Our target is the molybdopterin synthase sulfur carrier subunit from the archaeon Fervidicoccus; the chain used here may be a single domain of it. Proteins of this family carry sulfur on their C-terminal tail for building the molybdenum cofactor. Everything below, structures and effects alike, comes from computation: plausible, but not tested at the bench.

Target sequence: MGADALKIRIRAFGLVKDLTGWDEKEEEVEDDLSVGELMRRIEFYYMRGARSEGLIVLVNGKRAPENQALKEGDEVAIIPPPSGG

The binder is a 65-residue minibinder, and two of its helices face the target.

Starting binder sequence: MSDLKEELETLEELIEYLIQYIRQFREAIREGASPEVIERYREDAIDLYAIAEKYKENFEEELKQ

Computed backbone of the complex, before any changes:
């Protein structure tokens, strides 16, 4: 049961990088974790509960539905939306 | 079945972010930002360009079908 983890890479940009304190991070997550579930964890653990609504989230350079399951070796990019600020 | 509308919206958002990023980078240079700030902008620009290139390649690949 202990061999259920996937390794993924997460890249953060702009204000996301400022909130998380890192520009790149490797994470181990359980099998079948979805993109949406990952983003809620990032909000909770690294963004102090700030909402990720409106962020551009790409998996391996492609848009991914929130229910898409992550896979070993996925690269997840989190890019802020263009802002009025 | 591609959501072309959503893909174009995402592309537009990426392009708009890059434009705002370039404007911020140019302003930082103009205001005499420290070498550390400029290096941070340079690193982000390289990473953002690579991501945009990959998005474009995937988008073009989907159009070929």
């Amino acid at each position: 049961m202990g061999a259920d983890a996937l390794k993924i890479r997460i890249r953060a940009f702009g204000l996301v990088k400022d909130l998380t304190g890192w520009d790149e991070k490797e994470e181990e997550v359980e099998d079948d974790l979805s993109v949406g579930e990952l983003m809620r964890r990032i909000e909770f653990y690294y963004m102090r509960g700030a909402r990720s609504e409106g962020l551009i989230v790409l998996v391996n350079g492609k848009r991914a539905p929130e229910n898409q399951a992550l896979k070993e070796g996925d690269e997840v990019a989190i890019i802020p939306p263009p802002s009025g600020g | 079945m591609s959501d072309l509308k959503e893909e174009l919206e995402t592309l537009e958002e990426l392009i708009e972010y890059l434009i705002q990023y370039i404007r911020q980078f140019r302003e930082a240079i103009r205001e005499g930002a420290s070498p550390e700030v400029i290096e941070r902008y340079r690193e982000d620009a390289i990473d953002l360009y690579a991501i945009a290139e990959k998005y474009k390649e995937n988008f073009e690949e989907e159009l070929k079908q």

Now the site. Its middle is greasy: the target's Phe13, Ile56, Leu58, Ala77 and Ile79 sit on strands. Along one side runs a loop with Pro80, Pro81, Pro82 and Ser83. Around the rest lie charged and polar residues: Arg11, Lys17, Asp18, Asp23, Asn60, Lys62 and Arg63, with Gly14 and Gly61 offering exposed backbone. In the starting model, binder helix 1 covers the proline loop and Arg63, while helix 2 covers Phe13, Lys17 and the Asn60 to Lys62 loop. This design is our first baseline. For each variant, try to guess the result from the heading before reading on.

## Variant 1: L48R/Y55L

Let's talk about L48R/Y55L. The model expects it to hurt binding to the target, so the baseline stays. Both positions are on helix 2. Leu48 rests against the target's Phe13 and Ile79, and Tyr55 covers Leu58 and Arg63. With both mutations, the model no longer settles on a way of docking. A charged arginine is probably a poor match for the greasy Phe13 and Ile79, but the pair was tested together, so the blame can't be divided.

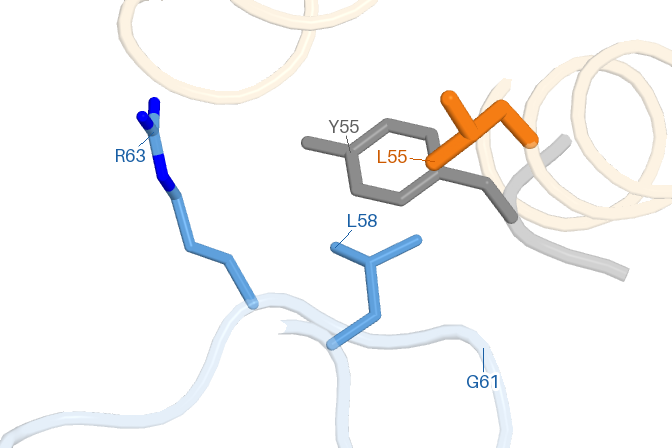
Close-up of Y55L, with the old side chain in gray, the new one in orange, and the target's Leu58, Gly61 and Arg63 in blue. Dashes in these pictures mark polar contacts in a single prediction; the text counts only contacts that most of the models share.

## Variant 2: T10Q/Q20H

Per the model, T10Q/Q20H probably lowers affinity for the target, and the baseline is unchanged. Both residues are on helix 1. Thr10 hydrogen-bonds to the target's Arg63, and Gln20 lies on Pro82 and Ser83 while hydrogen-bonding to the backbone of Ser83. The double variant has no reliable docked arrangement. Glutamine is bulkier than threonine and may crowd its spot, though nothing here separates the two mutations.

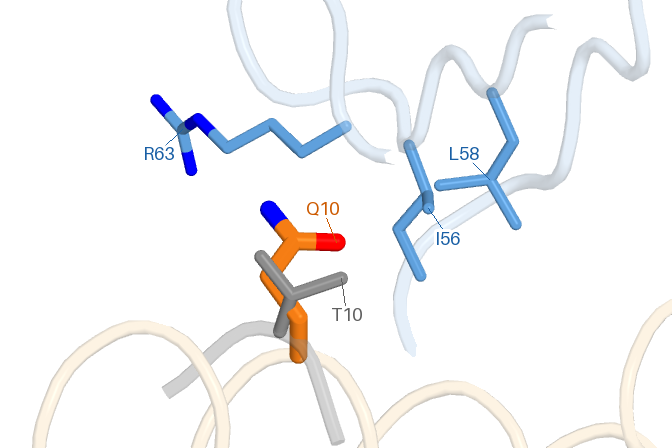
Close-up of T10Q, with the target's Ile56, Leu58 and Arg63.

## Variant 3: Y17V

In silico, Y17V should raise affinity for the target by a large margin, and it becomes the new baseline. In the middle of helix 1, Tyr17 leans on the target's Ile79 and Pro80. Val17 touches Pro81 and Pro82 instead. Its neighbors gain too: Leu14 reaches Leu58, Tyr21 reaches Phe13, and Asp47 reaches Arg11. The likely lesson is about size: a smaller side chain here may let the surrounding residues settle closer to the target.

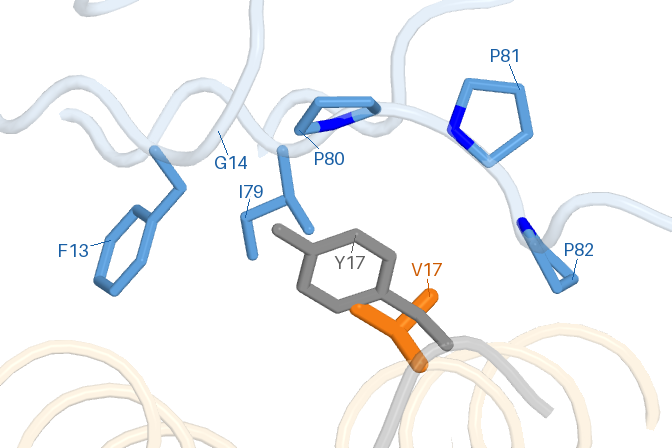
Close-up of Y17V, with the target's Phe13, Gly14, Ile79, Pro80, Pro81 and Pro82.

## Variant 4: E16M

Next to the running best, the E16M variant is predicted to bind the target about equally well, so we keep the baseline. Glu16, on helix 1, rests on the target's Pro82, and Met16 does the same. Since Pro82 offers no charge to pair with, losing the glutamate's charge probably costs little.

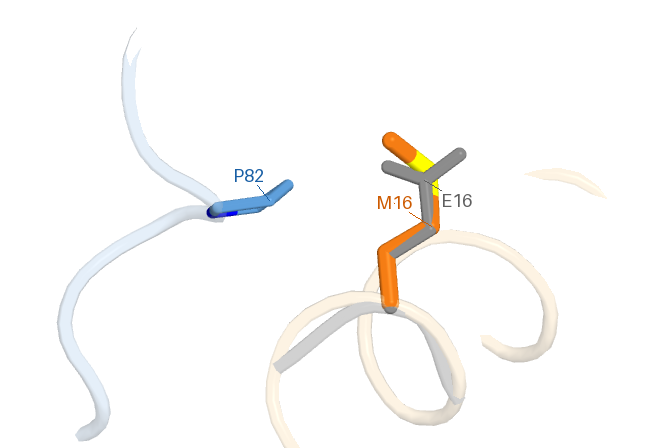
Close-up of E16M, with the target's Pro82.

## Variant 5: E13F

The way I see it, E13F is a predicted loss for binding, and the baseline stands. Glu13, on helix 1, touches the target's Ile56 and Pro82. Phe13 of the binder touches those two and also Ile79, Pro80 and Pro81. More contact, yet a worse prediction! Meanwhile Leu14 loses Ile56, Val17 trades Pro81 for Ile79, and Asp47 loses Arg11. Perhaps the bulky ring pushes its neighbors out of good positions.

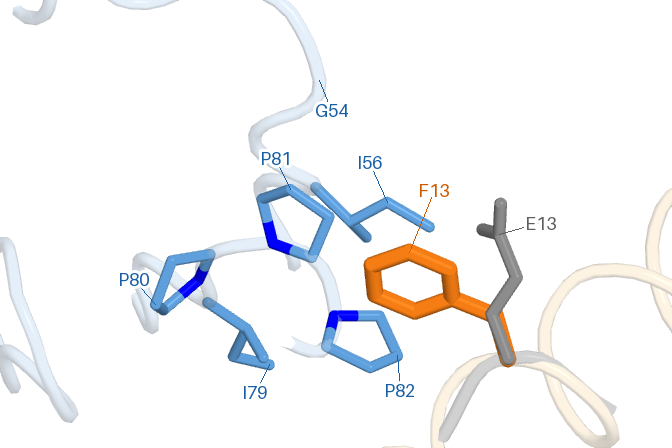
Close-up of E13F, with the target's Gly54, Ile56, Ile79, Pro80, Pro81 and Pro82.

## Variant 6: Q20E/L48G

Let's talk about Q20E/L48G. It is predicted to hurt binding to the target badly, and the baseline remains. On helix 1, Glu20 keeps the hydrogen bond to the backbone of the target's Ser83 and adds one to its side chain, but loses Pro82. On helix 2, Gly48 has no side chain to cover Phe13 and Ile79, as Leu48 does. That lost greasy contact is a reasonable suspect, though this pair alone doesn't prove it. The Arg63 contacts also shift, with Glu13 taking over the salt bridge from Glu6.

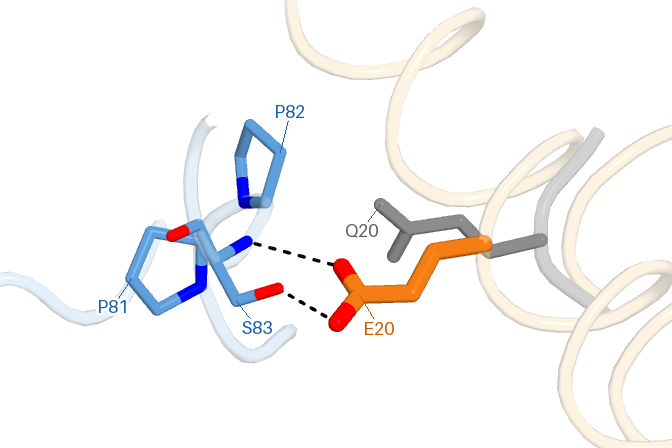
Close-up of Q20E, with the target's Pro81, Pro82 and Ser83.

## Variant 7: I51M/N58R

Per the model, I51M/N58R probably lowers affinity for the target by a lot, so the baseline holds. Both sit on helix 2. Ile51 lies against the target's Phe13; Asn58 hydrogen-bonds to the backbone of Asn60 and Gly61 and rests on Lys62. With both changed, the docking becomes unreliable. An arginine beside Lys62 puts two positive charges close together, which may contribute, but we can't tell which mutation matters more.

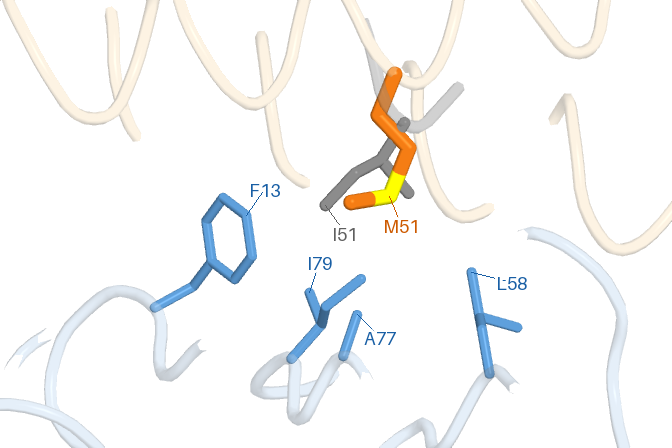
Close-up of I51M, with the target's Phe13, Leu58, Ala77 and Ile79.

## Variant 8: Y55Q

In silico, Y55Q should lower affinity for the target, and the baseline is kept. Here position 55 changes alone. Tyr55 covers the target's Leu58 and Arg63; Gln55 only grazes Gly61 and Lys62. Thr10 also loses its packing against Arg63. Glutamine is polar and has no ring, so it probably makes a poor cover for Leu58.

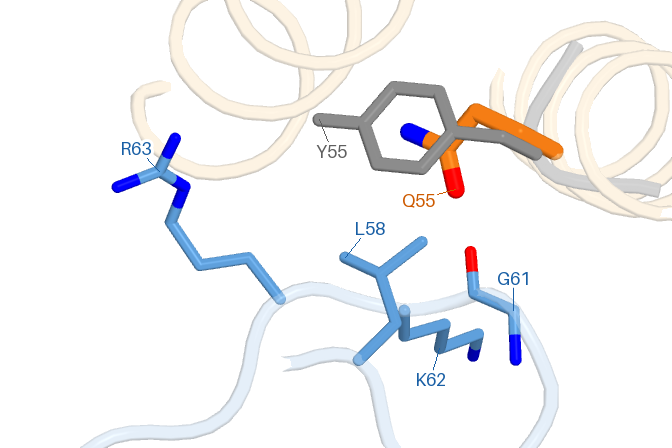
Close-up of Y55Q, with the target's Leu58, Gly61, Lys62 and Arg63.

## Variant 9: A45V

Next to the running best, the A45V variant is predicted to bind the target far worse, so nothing is carried forward. Ala45, on helix 2, has no lasting contact with the target, so contacts don't explain the drop. Valine is larger, and it may disturb the binder's own packing; that is only a guess.

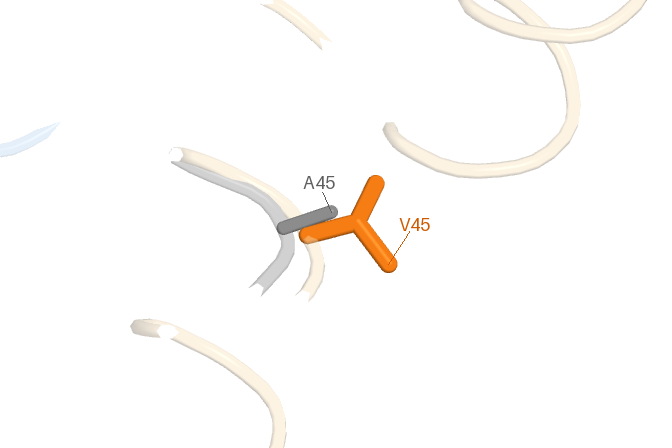
Close-up of A45V, where no target residue is close enough to be drawn.

## Variant 10: E43K

The way I see it, E43K is a predicted gain for binding, and it joins Y17V in the new baseline. Glu43, on helix 2, makes no lasting contact in the previous baseline, and Lys43 is modelled near the target's Arg11, a like charge. That contact doesn't explain the gain. One possible reason is that in the starting model Glu43 sits near Asp23, so the swap removes a clash of negative charges.

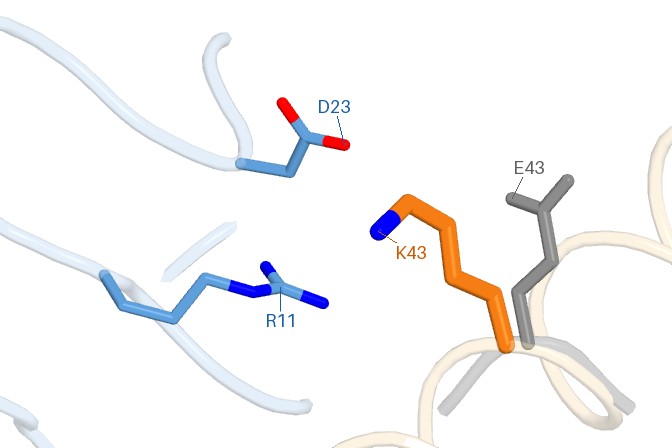
Close-up of E43K, with the target's Arg11 and Asp23.

## Variant 11: R40S

Let's talk about R40S. It isn't predicted to change binding to the target noticeably, so the baseline stays. Arg40, on helix 2, hydrogen-bonds to the backbone of the target's Gly14 and forms a salt bridge with Asp18, but it also sits close to the positive Lys17. Ser40 keeps just a hydrogen bond to Lys17. Attraction to Asp18 and repulsion from Lys17 may roughly cancel in the arginine.

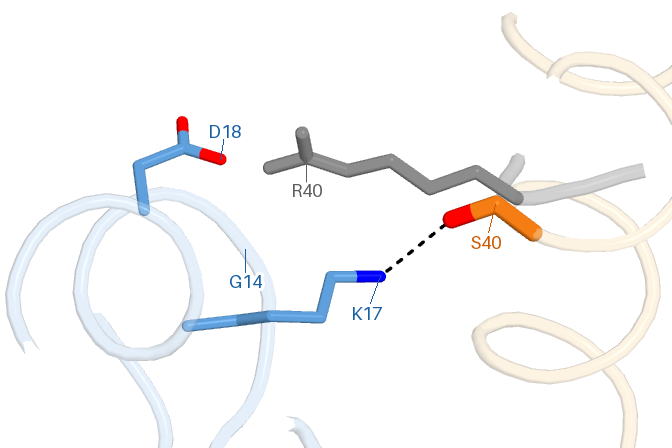
Close-up of R40S, with the target's Gly14, Lys17 and Asp18.

## Variant 12: Y21F/D47G

Per the model, Y21F/D47G probably boosts affinity for the target, and both mutations enter the baseline. On helix 1, Tyr21 touches the target's Phe13; Phe21 touches Phe13, Gly14 and Pro80. On helix 2, Asp47 has a salt bridge with Arg11 and touches Phe13, while Gly47 has only faint contact with either. The fully nonpolar ring of Phe21 plausibly suits this greasy patch, but the two mutations are never separated, so neither gets the credit.

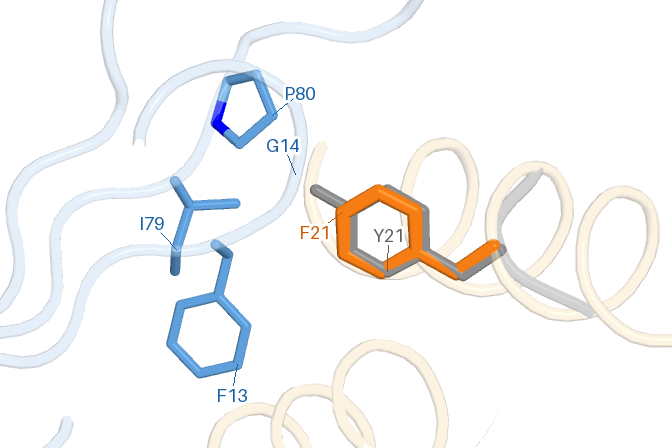
Close-up of Y21F, with the target's Phe13, Gly14, Ile79 and Pro80.

## Variant 13: E13L/Y55V

In silico, E13L/Y55V should lower affinity for the target, leaving the baseline in place. Leu13 still rests on the target's Pro82, as Glu13 does. Val55, however, touches Gly61 rather than Leu58 and Arg63, and Glu6 loses its salt bridge with Arg63. Valine is smaller than tyrosine and has no ring, so it probably covers less here. Leu13 may share the blame.

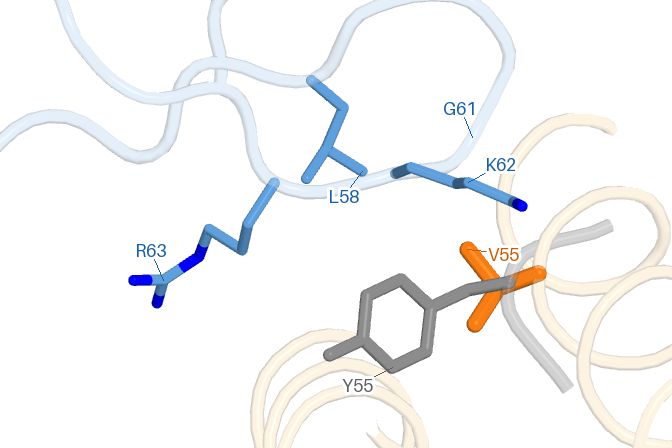
Close-up of Y55V, with the target's Leu58, Gly61, Lys62 and Arg63.

## Variant 14: Q20E

Next to the running best, the Q20E variant is predicted to bind the target about equally well, and the baseline is unchanged. Glu20 keeps everything Gln20 has: contact with the target's Pro82 and Ser83, and hydrogen bonds to the backbone and side chain of Ser83. Both side chains are polar and similar in size. This also casts more suspicion on L48G in the earlier pair, although the baseline has changed since then.

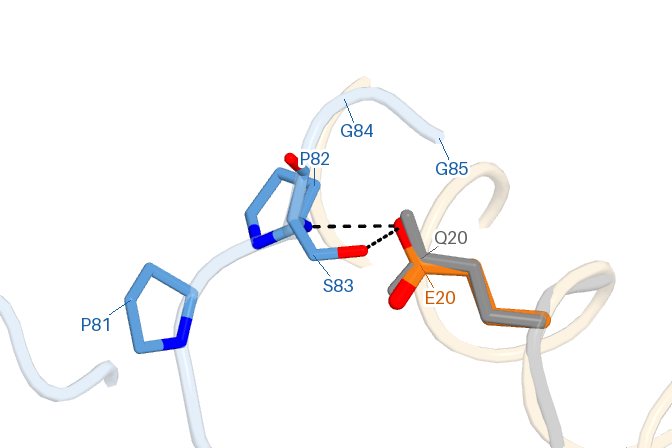
Close-up of Q20E, with the target's Pro81, Pro82, Ser83, Gly84 and Gly85.

## Variant 15: E6L

The way I see it, E6L is close to a non-event for predicted binding, so the baseline stays. Glu6, near the start of helix 1, packs against the target's Arg63 and forms a salt bridge with it. Leu6 keeps the packing but can't form the salt bridge. That charge pair seems to add little in the model.

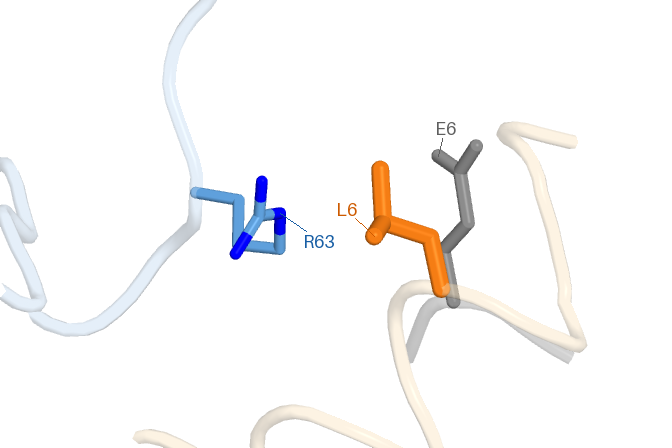
Close-up of E6L, with the target's Arg63.

## Variant 16: Y55Q

Let's talk about Y55Q again, now on a baseline that also carries E43K, Y21F and D47G. It is predicted to hurt binding to the target severely, and the baseline holds. As before, Gln55 swaps Leu58 and Arg63 for a faint brush with Gly61 and Lys62, and Thr10 loses its packing on Arg63. The same inference fits: a polar side chain without a ring is a poor stand-in for tyrosine.

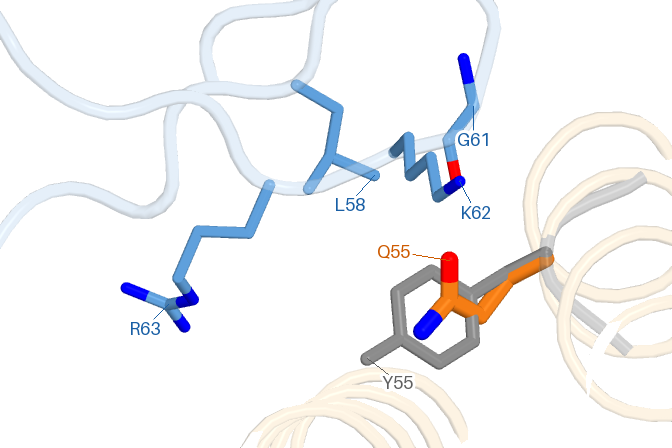
Close-up of Y55Q, with the target's Leu58, Gly61, Lys62 and Arg63.

## Variant 17: E16M

Per the model, E16M probably does not alter affinity for the target much, and the baseline stays. This is another repeat on the updated baseline. Both Glu16 and Met16 rest on the target's Pro82, which apparently accepts either a charged or a nonpolar neighbor.

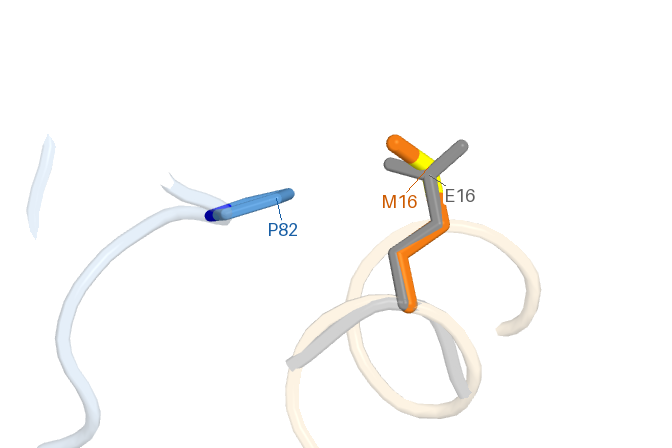
Close-up of E16M, with the target's Pro82.

## Variant 18: E6D

In silico, E6D should leave affinity for the target about the same, so the baseline is kept. Asp6 is shorter than Glu6 but carries the same negative charge, and it keeps both the packing and the salt bridge with the target's Arg63.

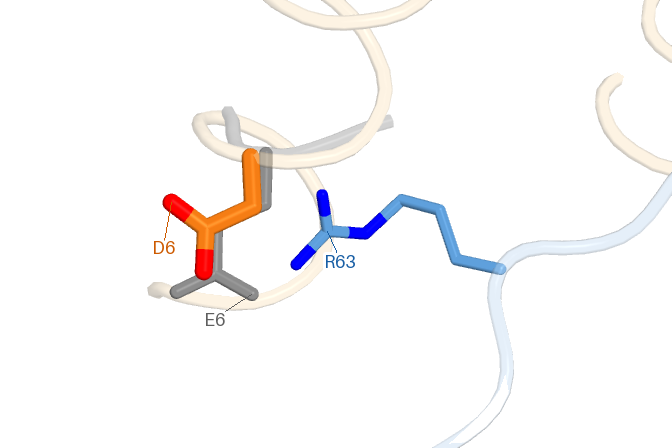
Close-up of E6D, with the target's Arg63.

## The resulting design

The best design is the starting binder plus Y17V, E43K, Y21F and D47G. It is predicted to bind far better than the start.

Final binder sequence: MSDLKEELETLEELIEVLIQFIRQFREAIREGASPEVIERYRKDAIGLYAIAEKYKENFEEELKQ

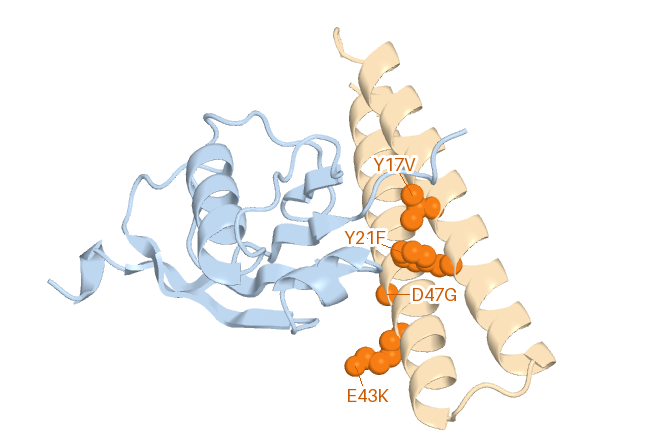
The whole final complex, with the target in pale blue, the binder in pale orange, and the side chains that differ from the start as orange spheres.

## What this target wants from a binder

The predictions favor nonpolar side chains over the target's greasy center. Leu48 and Ile51 cover Phe13, with Leu48 also reaching Ile79. Arginine and glycine at 48, and methionine at 51, appear only in losing pairs, so the case for keeping the originals is suggestive. Phe21 fits the same patch, though its gain came together with Gly47.

Tyr55 has the firmest support. Glutamine loses there twice on its own, and leucine and valine lose in pairs. Keep an aromatic ring over Leu58 and Arg63.

By the proline loop, the predictions favor a small nonpolar residue at 17, where valine clearly beats tyrosine. Position 13 is better left as glutamate: phenylalanine loses alone despite its extra contacts, and leucine loses in a pair.

At the charged edge, favor lysine at 43; in the final model it forms a salt bridge with the target's Asp23. Asn58 pairs with the backbone of Asn60 and Gly61, and Thr10 with Arg63. Both are worth keeping, though each was tested only alongside another mutation.

Positions 6, 16, 20 and 40 look tolerant of the single changes tried, which makes them candidates for adjusting other properties. Finally, avoid enlarging Ala45, even though it doesn't touch the target, and don't judge a mutation by its number of contacts alone.